The target is a PIN domain-containing protein from Umezawaea.

Target sequence: MSLPRALLLDSSFLVAYERERNPRLAQAVVVQAITTDRPLIVPALSLLAAGLHLNGHHPDLSWVLDDPAGPIDVLTLSATNALETGQQAAQADPPDLVALEVAQIVVEAAGSPIVVMTYEPKLYAGTALHVIDMQPR

Starting nanobody, numbered sequentially along the chain: EVQLVESGGGLVQAGESLRLSCAASGSIANALSLGWYRQPPGKQREGVAAIKQDGSLKYAESVKGRFAISKANAKNTVYLQMNSLRPEDTAVYYCKVKFFYGVYWGQGTQVTVSS

Here is the predicted structure of the unmutated complex.
């Protein structure tokens, strides 16, 4: 059985997942992906950046990540690609945590059938990544 | 396409053990996660145990200390060791393997635990 592209959830999506209230669009996207068996992937650096932004206030994310039903999988930063991720991010101005997040996605997910779910689509301008803009109209 | 075949299910008495196996038709070394789920009679399917990409193990609270998930990459096989079985563990058990390109489920194996 072939499935559609995996959904890759960046830090802006993860913050929205935790904080959105009327409507809860990010949470609805996750529910629909679960019901259609669509892979949900979170880059490790996206999770780190979301954790920093949320400052310890992430009960919904903690619950869904600890769930043994495991709808979300974390894409680890491979030892092979860690230095390349840093090198790519270092060319940003500034080479901050957001730059590192984007670099991990480019280095680790290149060639994979993914689409990036984001509230900040401009971060991916100039990349070959497929992006869905979650921002309201 | 990856095919998953579960084995090791059956009828046992409470307190006994079973070991479930899930043989994959292809490599599981690059899986994002490997897991076991179960569907008790008349209930929704629920997660039992998982191996994540970073090697961490997750268990449902109801099975912690009794069940152990493991894998053998060389054999493309995922295992679930089930000890101290209880009647409430009665369910169809499914293995699941998740990749970037798809999610794959086995057909399920019945585990029945009698009093």
């Amino acid at each position: 059985m072939s499935l559609p592209r995996a959904l890759l959830l960046d830090s802006s999506f993860l913050v929205a997942y935790e904080r959105e209230r009327n409507p809860r669009l990010a949470q609805a996207v996750v529910v629909q992906a679960i019901t259609t068996d669509r892979p949900l992937i979170v880059p490790a650096l996206s999770l780190l950046a979301a954790g920093l932004h949320l400052n310890g206030h992430h009960p919904d994310l903690s619950w869904v990540l600890d769930d043994p039903a495991g709808p979300i999988d974390v894409l680890t930063l491979s030892a092979t690609n860690a230095l390349e991720t840093g090198q790519q991010a270092a060319q940003a101005d500034p080479p901050d945590l957001v730059a590192l997040e984007v670099a991990q996605i480019v280095v680790e997910a290149a060639g994979s059938p993914i689409v990036v779910m984001t509230y900040e689509p401009k971060l991916y301008a100039g990349t070959a990544l497929h992006v869905i803009d979650m921002q309201p109209r | 396409e990856v095919q998953l075949v579960e084995s090791g299910g059956g009828l046992v008495q409470a307190g006994e053990s079973l070991r479930l196996s899930c043989a994959a038709s292809g490599s599981i070394a690059n899986a994002l996660s490997l897991g076991w789920y179960r569907q008790p009679p008349g209930k929704q399917r629920e997660g039992v145990a998982a191996i994540k990409q970073d090697g961490s193990l997750k268990y449902a609270e109801s099975v912690k200390g009794r069940f152990a998930i493991s894998k053998a990459n060389a054999k493309n096989t995922v295992y679930l060791q089930m000890n101290s079985l209880r009647p409430e563990d009665t369910a169809v058990y499914y293995c699941k393997v998740k990749f970037f390109y798809g999610v794959y489920w086995g057909q399920g194996t019945q585990v029945t635990v009698s009093s």

All structures and changes in binding described here come from computation, not measurement.

## Candidate 1

Tyr59Arg is predicted to be harmful. In the starting design, the first incumbent, this CDR2 tyrosine only grazes target Pro68, yet with arginine the model cannot place the nanobody reliably. So slight a contact does not explain the loss.

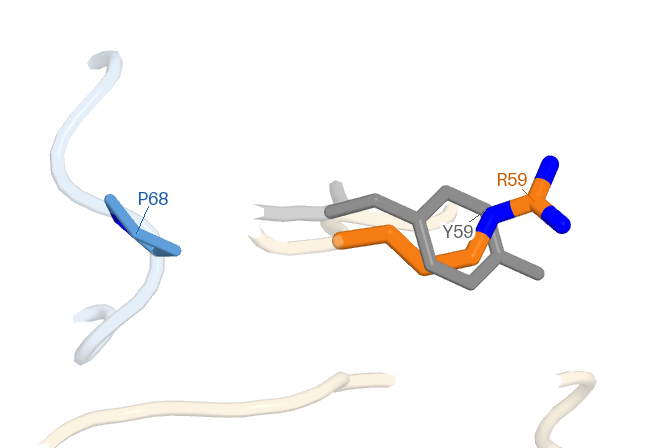
Tyr59Arg near target Pro68, with the old side chain in gray, the new one in orange and target residues in blue. Throughout, dashed lines are the polar contacts of just the one model drawn; the discussion ignores those that don't recur across predictions.

## Candidate 2

Ser33Asp is expected to give a weaker binder. The CDR1 serine hydrogen-bonds to Asp73 on a target strand. Aspartate would set one negative charge against another, which may be why no dependable binding geometry emerges.

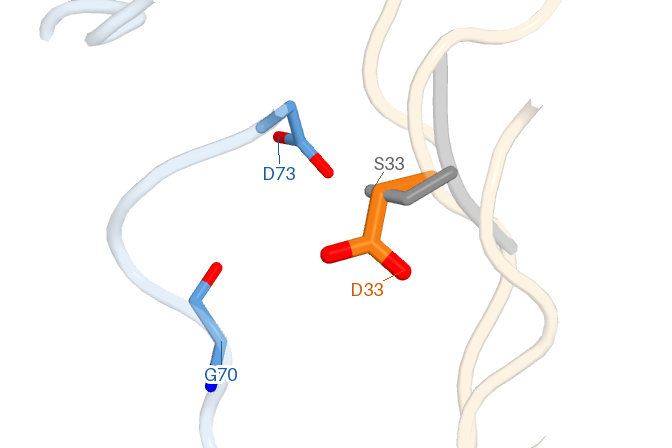
Ser33Asp, laid onto the incumbent's pose, with target Gly70 and Asp73.

## Candidate 3

Gln53Leu + Phe100Ser is predicted to be deleterious, and the pose becomes uncertain. Gln53 in CDR2 hydrogen-bonds to the backbone and side chain of target Thr76, which leucine's side chain cannot do. Phe100 in CDR3 rests on a largely hydrophobic patch of target Ile41, Leu75, Ser112 and Ile114, which serine is too small to cover. Either loss could be responsible.

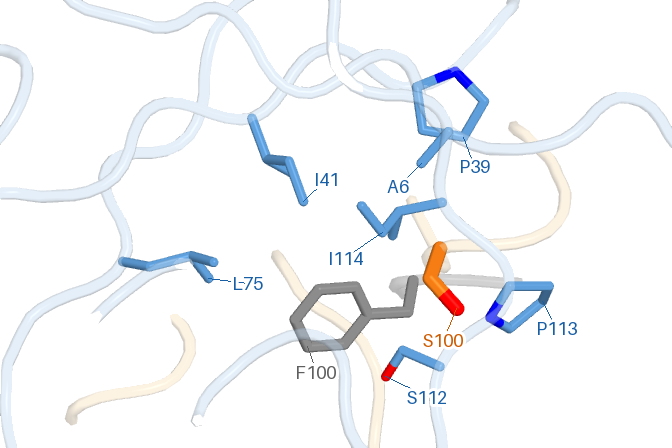
Phe100Ser with target residues including Ile41, Leu75, Ser112 and Ile114.

## Candidate 4

Tyr59Ile + Phe99Arg makes binding less likely, by the model, which finds no convincing arrangement. Tyr59 brushes target Pro68, and Phe99 in CDR3 brushes target Pro39. These rings may support the nanobody's own structure, but their contacts leave the result unexplained.

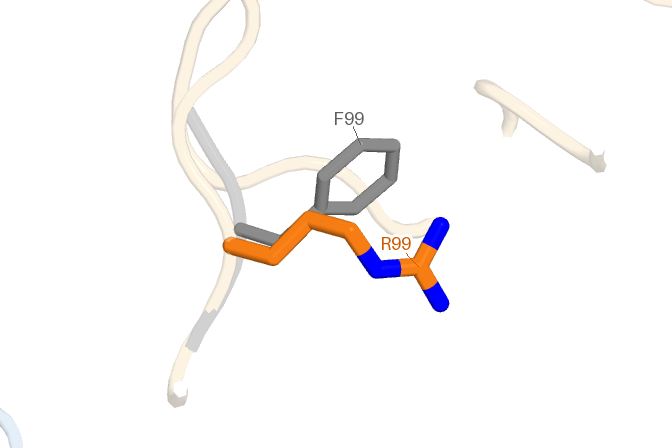
Phe99Arg, with no target residue close enough to be drawn.

## Candidate 5

Tyr101Ser is predicted to be beneficial and becomes the incumbent. The CDR3 tyrosine lies at the fringe of target Leu3 and Pro113; serine is equally peripheral, adding only a faint contact with target Pro4. The contacts offer no clear cause, though a small residue may let the loop settle more easily.

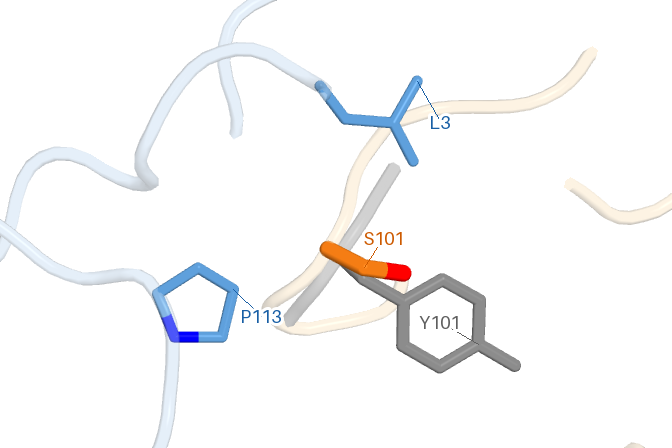
Tyr101Ser beside target Leu3 and Pro113.

## Candidate 6

Phe100Leu + Tyr104Asp, both in CDR3, is predicted to be neutral and is not carried forward. Leucine keeps the packing on target Ile41, Leu75 and Ala109 but gives up Ser112 and Ile114. Asp104 loses the tyrosine's marginal contact with target Leu3. Elsewhere, binder Leu32 and Gln53 gain packing while Lys98 and Val103 lose contacts. The patch appears to tolerate an aliphatic side chain.

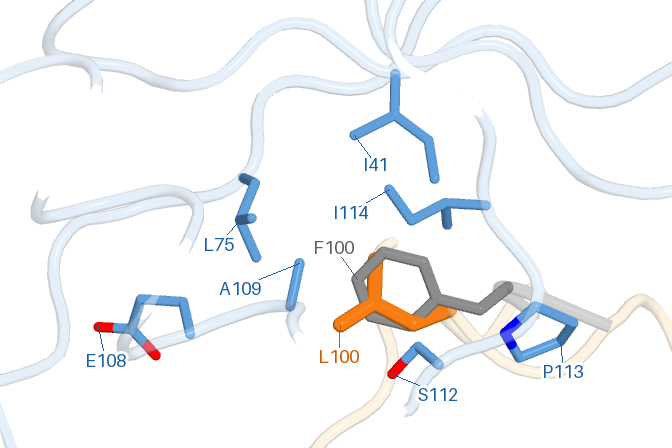
Phe100Leu with target residues including Ile41, Leu75, Ala109 and Ile114.

## Candidate 7

Lys98Ser is expected to yield a stronger binder, and it replaces the incumbent. The CDR3 lysine forms a salt bridge with target Asp73, hydrogen-bonds to the backbone of target Pro71 and packs against target Pro39. Serine retains only a glancing contact with Asp73. Lost contacts cannot account for a gain; perhaps confining a long, charged side chain costs more than its bonds repay.

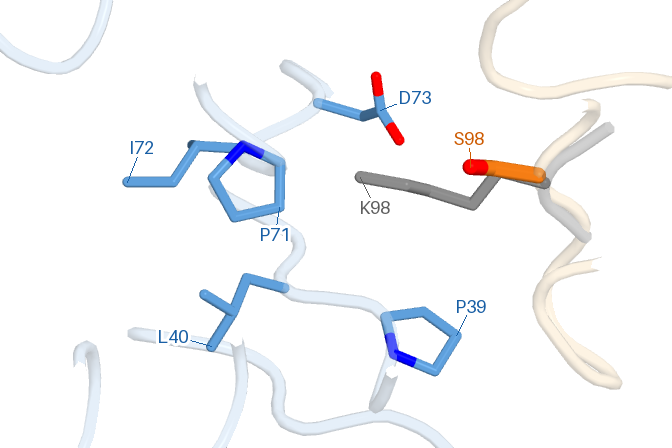
Lys98Ser with target residues including Pro39, Pro71 and Asp73.

## Candidate 8

Asp54Glu + Phe100Tyr is predicted to be highly beneficial, and both substitutions enter the incumbent. In CDR2, Asp54 hardly reaches target Thr76, whereas glutamate, one methylene longer, hydrogen-bonds to it and packs on target Ser78. Tyr100 keeps a ring against target Ile41, Ser112 and Ile114, though no longer against Leu75 and Ala109. Binder Val103 also gains a backbone-to-backbone hydrogen bond with target Asp37. The credit cannot be divided between the substitutions.

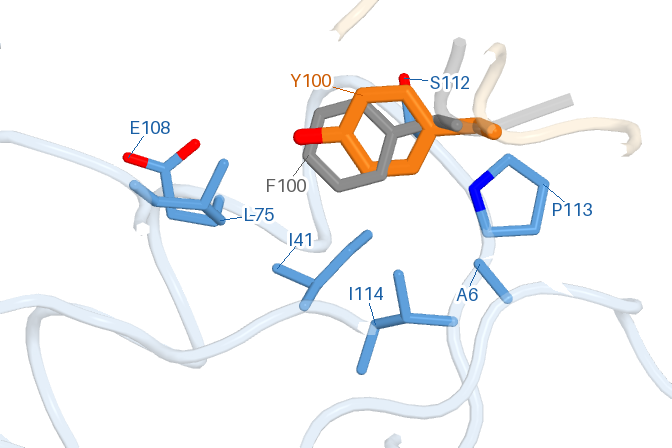
Phe100Tyr with target residues including Ile41, Leu75, Ser112 and Ile114.

## Candidate 9

With Glu54His + Ser101Asn, the nanobody is expected to be a much weaker binder. Histidine still hydrogen-bonds to target Thr76, but packs on that residue instead of Ser78. Asn101, like the serine, only skims the target. Losing the Ser78 contact or enlarging residue 101 may matter, but these modest shifts hardly explain so large a drop.

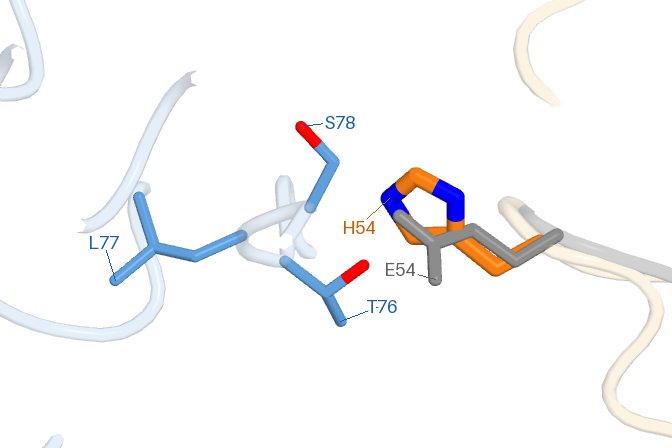
Glu54His beside target Thr76, Leu77 and Ser78.

## Candidate 10

Leu32Arg + Gly102Lys is predicted to be severely harmful, leaving no trustworthy pose. Leu32 in CDR1 packs on target Ile41 and Asp73, so arginine brings bulk and charge to a partly hydrophobic spot. Gly102 lies lightly against target Asp37 and Pro39, and lysine may restrict the CDR3 backbone. Nearby aspartates apparently do not guarantee a benefit from positive charge.

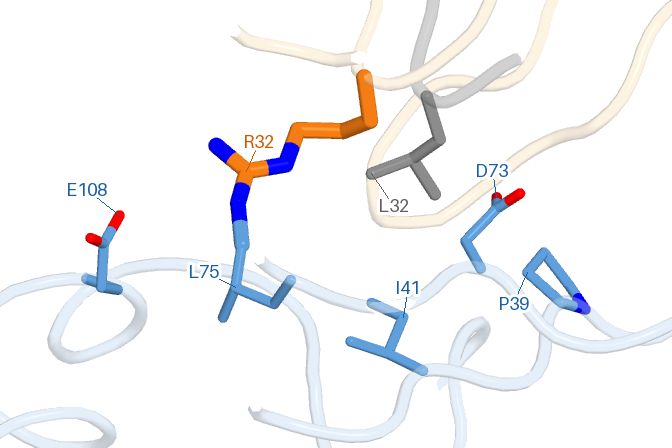
Leu32Arg with target residues including Ile41, Asp73 and Leu75.

## Candidate 11

By the model, Gln53Arg + Glu54Asp is far less likely to bind. Gln53 packs on target Leu75 and hydrogen-bonds to Thr76, while arginine merely brushes Leu75. Shortening residue 54 removes its own bond to Thr76 and its packing on target Ser78. Binder Lys52 gains a salt bridge with target Asp73, and Tyr100 gains packing on target Pro113, but neither seems to compensate for releasing Thr76.

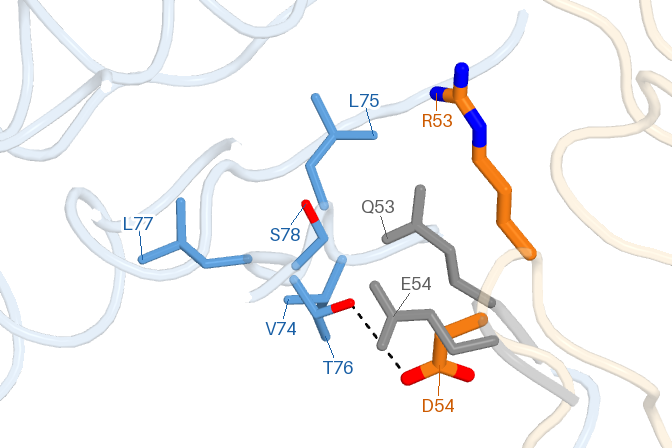
Gln53Arg + Glu54Asp along target Val74 to Ser78.

## Candidate 12

Ser101Tyr + Val103Ile is predicted to be strongly deleterious. The restored tyrosine makes only a faint contact with target Arg5. In CDR3, Ile103 keeps valine's packing on target Asp37 and Pro39 and adds Arg38, but loses the backbone hydrogen bond to Asp37. That loss may contribute, as may reversing the substitution of candidate 5.

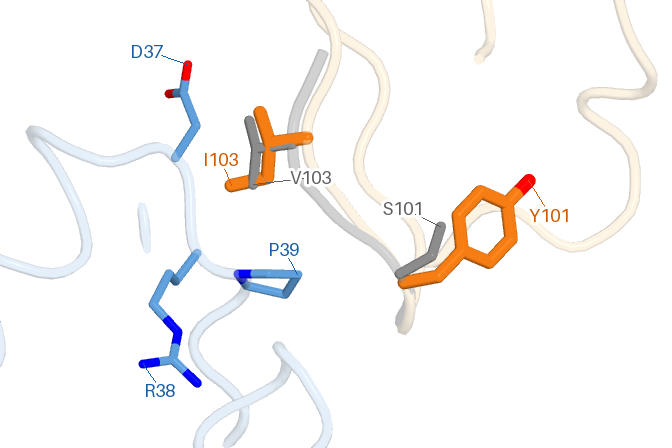
Ser101Tyr + Val103Ile with target Asp37, Arg38 and Pro39.

## Candidate 13

A much weaker binder is expected from Tyr59Val + Tyr100Glu, and the model settles on no clear pose. Glutamate replaces the ring covering target Ile41, Ser112 and Ile114 with a charge poorly suited to that surface. Valine removes the tyrosine near target Pro68, whose replacement was unfavorable by itself in candidate 1, so both may contribute.

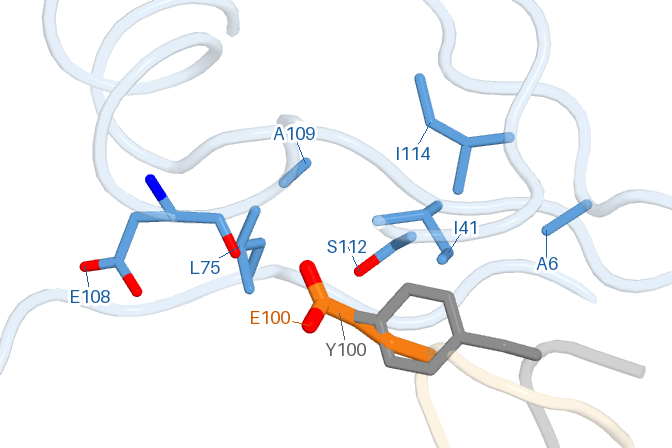
Tyr100Glu with target residues including Ile41, Leu75, Ser112 and Ile114.

## Candidate 14

Leu32Asn is predicted to be very harmful. Asparagine still packs on target Ile41 and Asp73, but a polar amide is probably a poor partner for isoleucine. Binder Gln53 loses a hydrogen bond to target Thr76, and Val103 loses its backbone bond to target Asp37. This comes despite new bonds from binder Lys52 and Ser98 to Asp73, and new packing of Tyr100 on target Pro113.

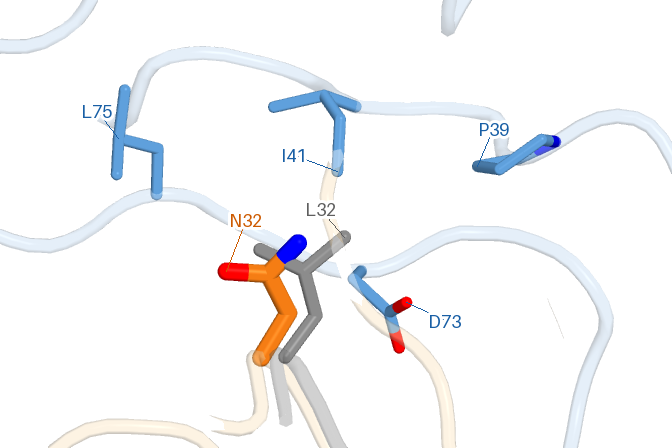
Leu32Asn with target Pro39, Ile41, Asp73 and Leu75.

## Candidate 15

Tyr59Phe lowers the modelled likelihood of binding. Phenylalanine grazes target Pro68 just as tyrosine does, so the contacts give no explanation. Only the hydroxyl is missing, which suggests that it has a role, perhaps within the nanobody.

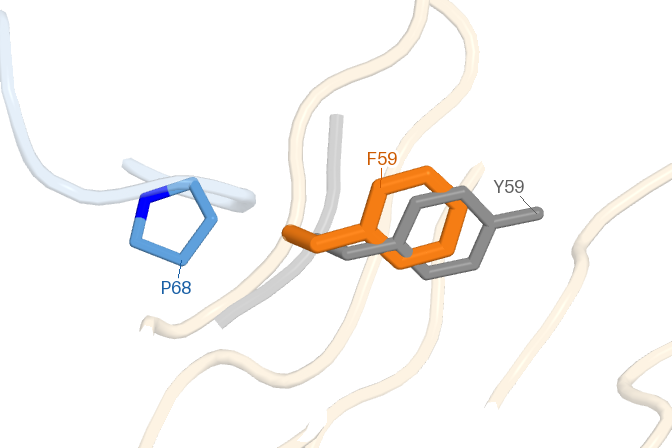
Tyr59Phe near target Pro68.

## What the target wants

The best design is candidate 8, carrying Asp54Glu + Lys98Ser + Phe100Tyr + Tyr101Ser. It has a confidently modelled interface and is expected to bind much more strongly than the starting nanobody.

Final sequence: EVQLVESGGGLVQAGESLRLSCAASGSIANALSLGWYRQPPGKQREGVAAIKQEGSLKYAESVKGRFAISKANAKNTVYLQMNSLRPEDTAVYYCKVSFYSGVYWGQGTQVTVSS

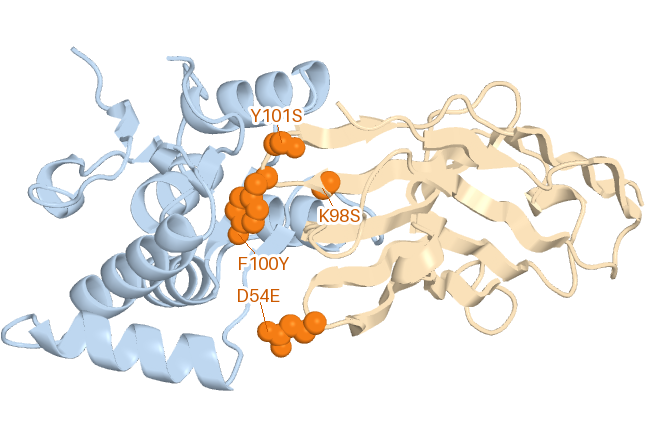
The final complex, with the target in pale blue, the binder in pale orange and side chains that differ from the start as orange spheres.

The predictions favor hydrophobic cover around target Ile41, supplied by leucine at binder position 32 and a large uncharged side chain at 100, tyrosine in the best design. They also favor polar groups that reach their partners: Ser33 for target Asp73, and Gln53 and Glu54 for target Thr76. Binder Val103 and framework Trp105 hold target Asp37. Binder Tyr37, Lys52, Lys58 and Lys96, never varied here, hydrogen-bond to the target backbone between Leu65 and Gly70.

Small serines are preferred at binder positions 98 and 101, and Tyr59 is best retained despite its slight contact. The predictions argue against a negative charge facing target Asp73, small polar or charged residues on the hydrophobic patch, and substitutions that break the hydrogen bonds to target Thr76 or Asp37. An extra salt bridge to Asp73 is, by itself, no sign of stronger predicted binding.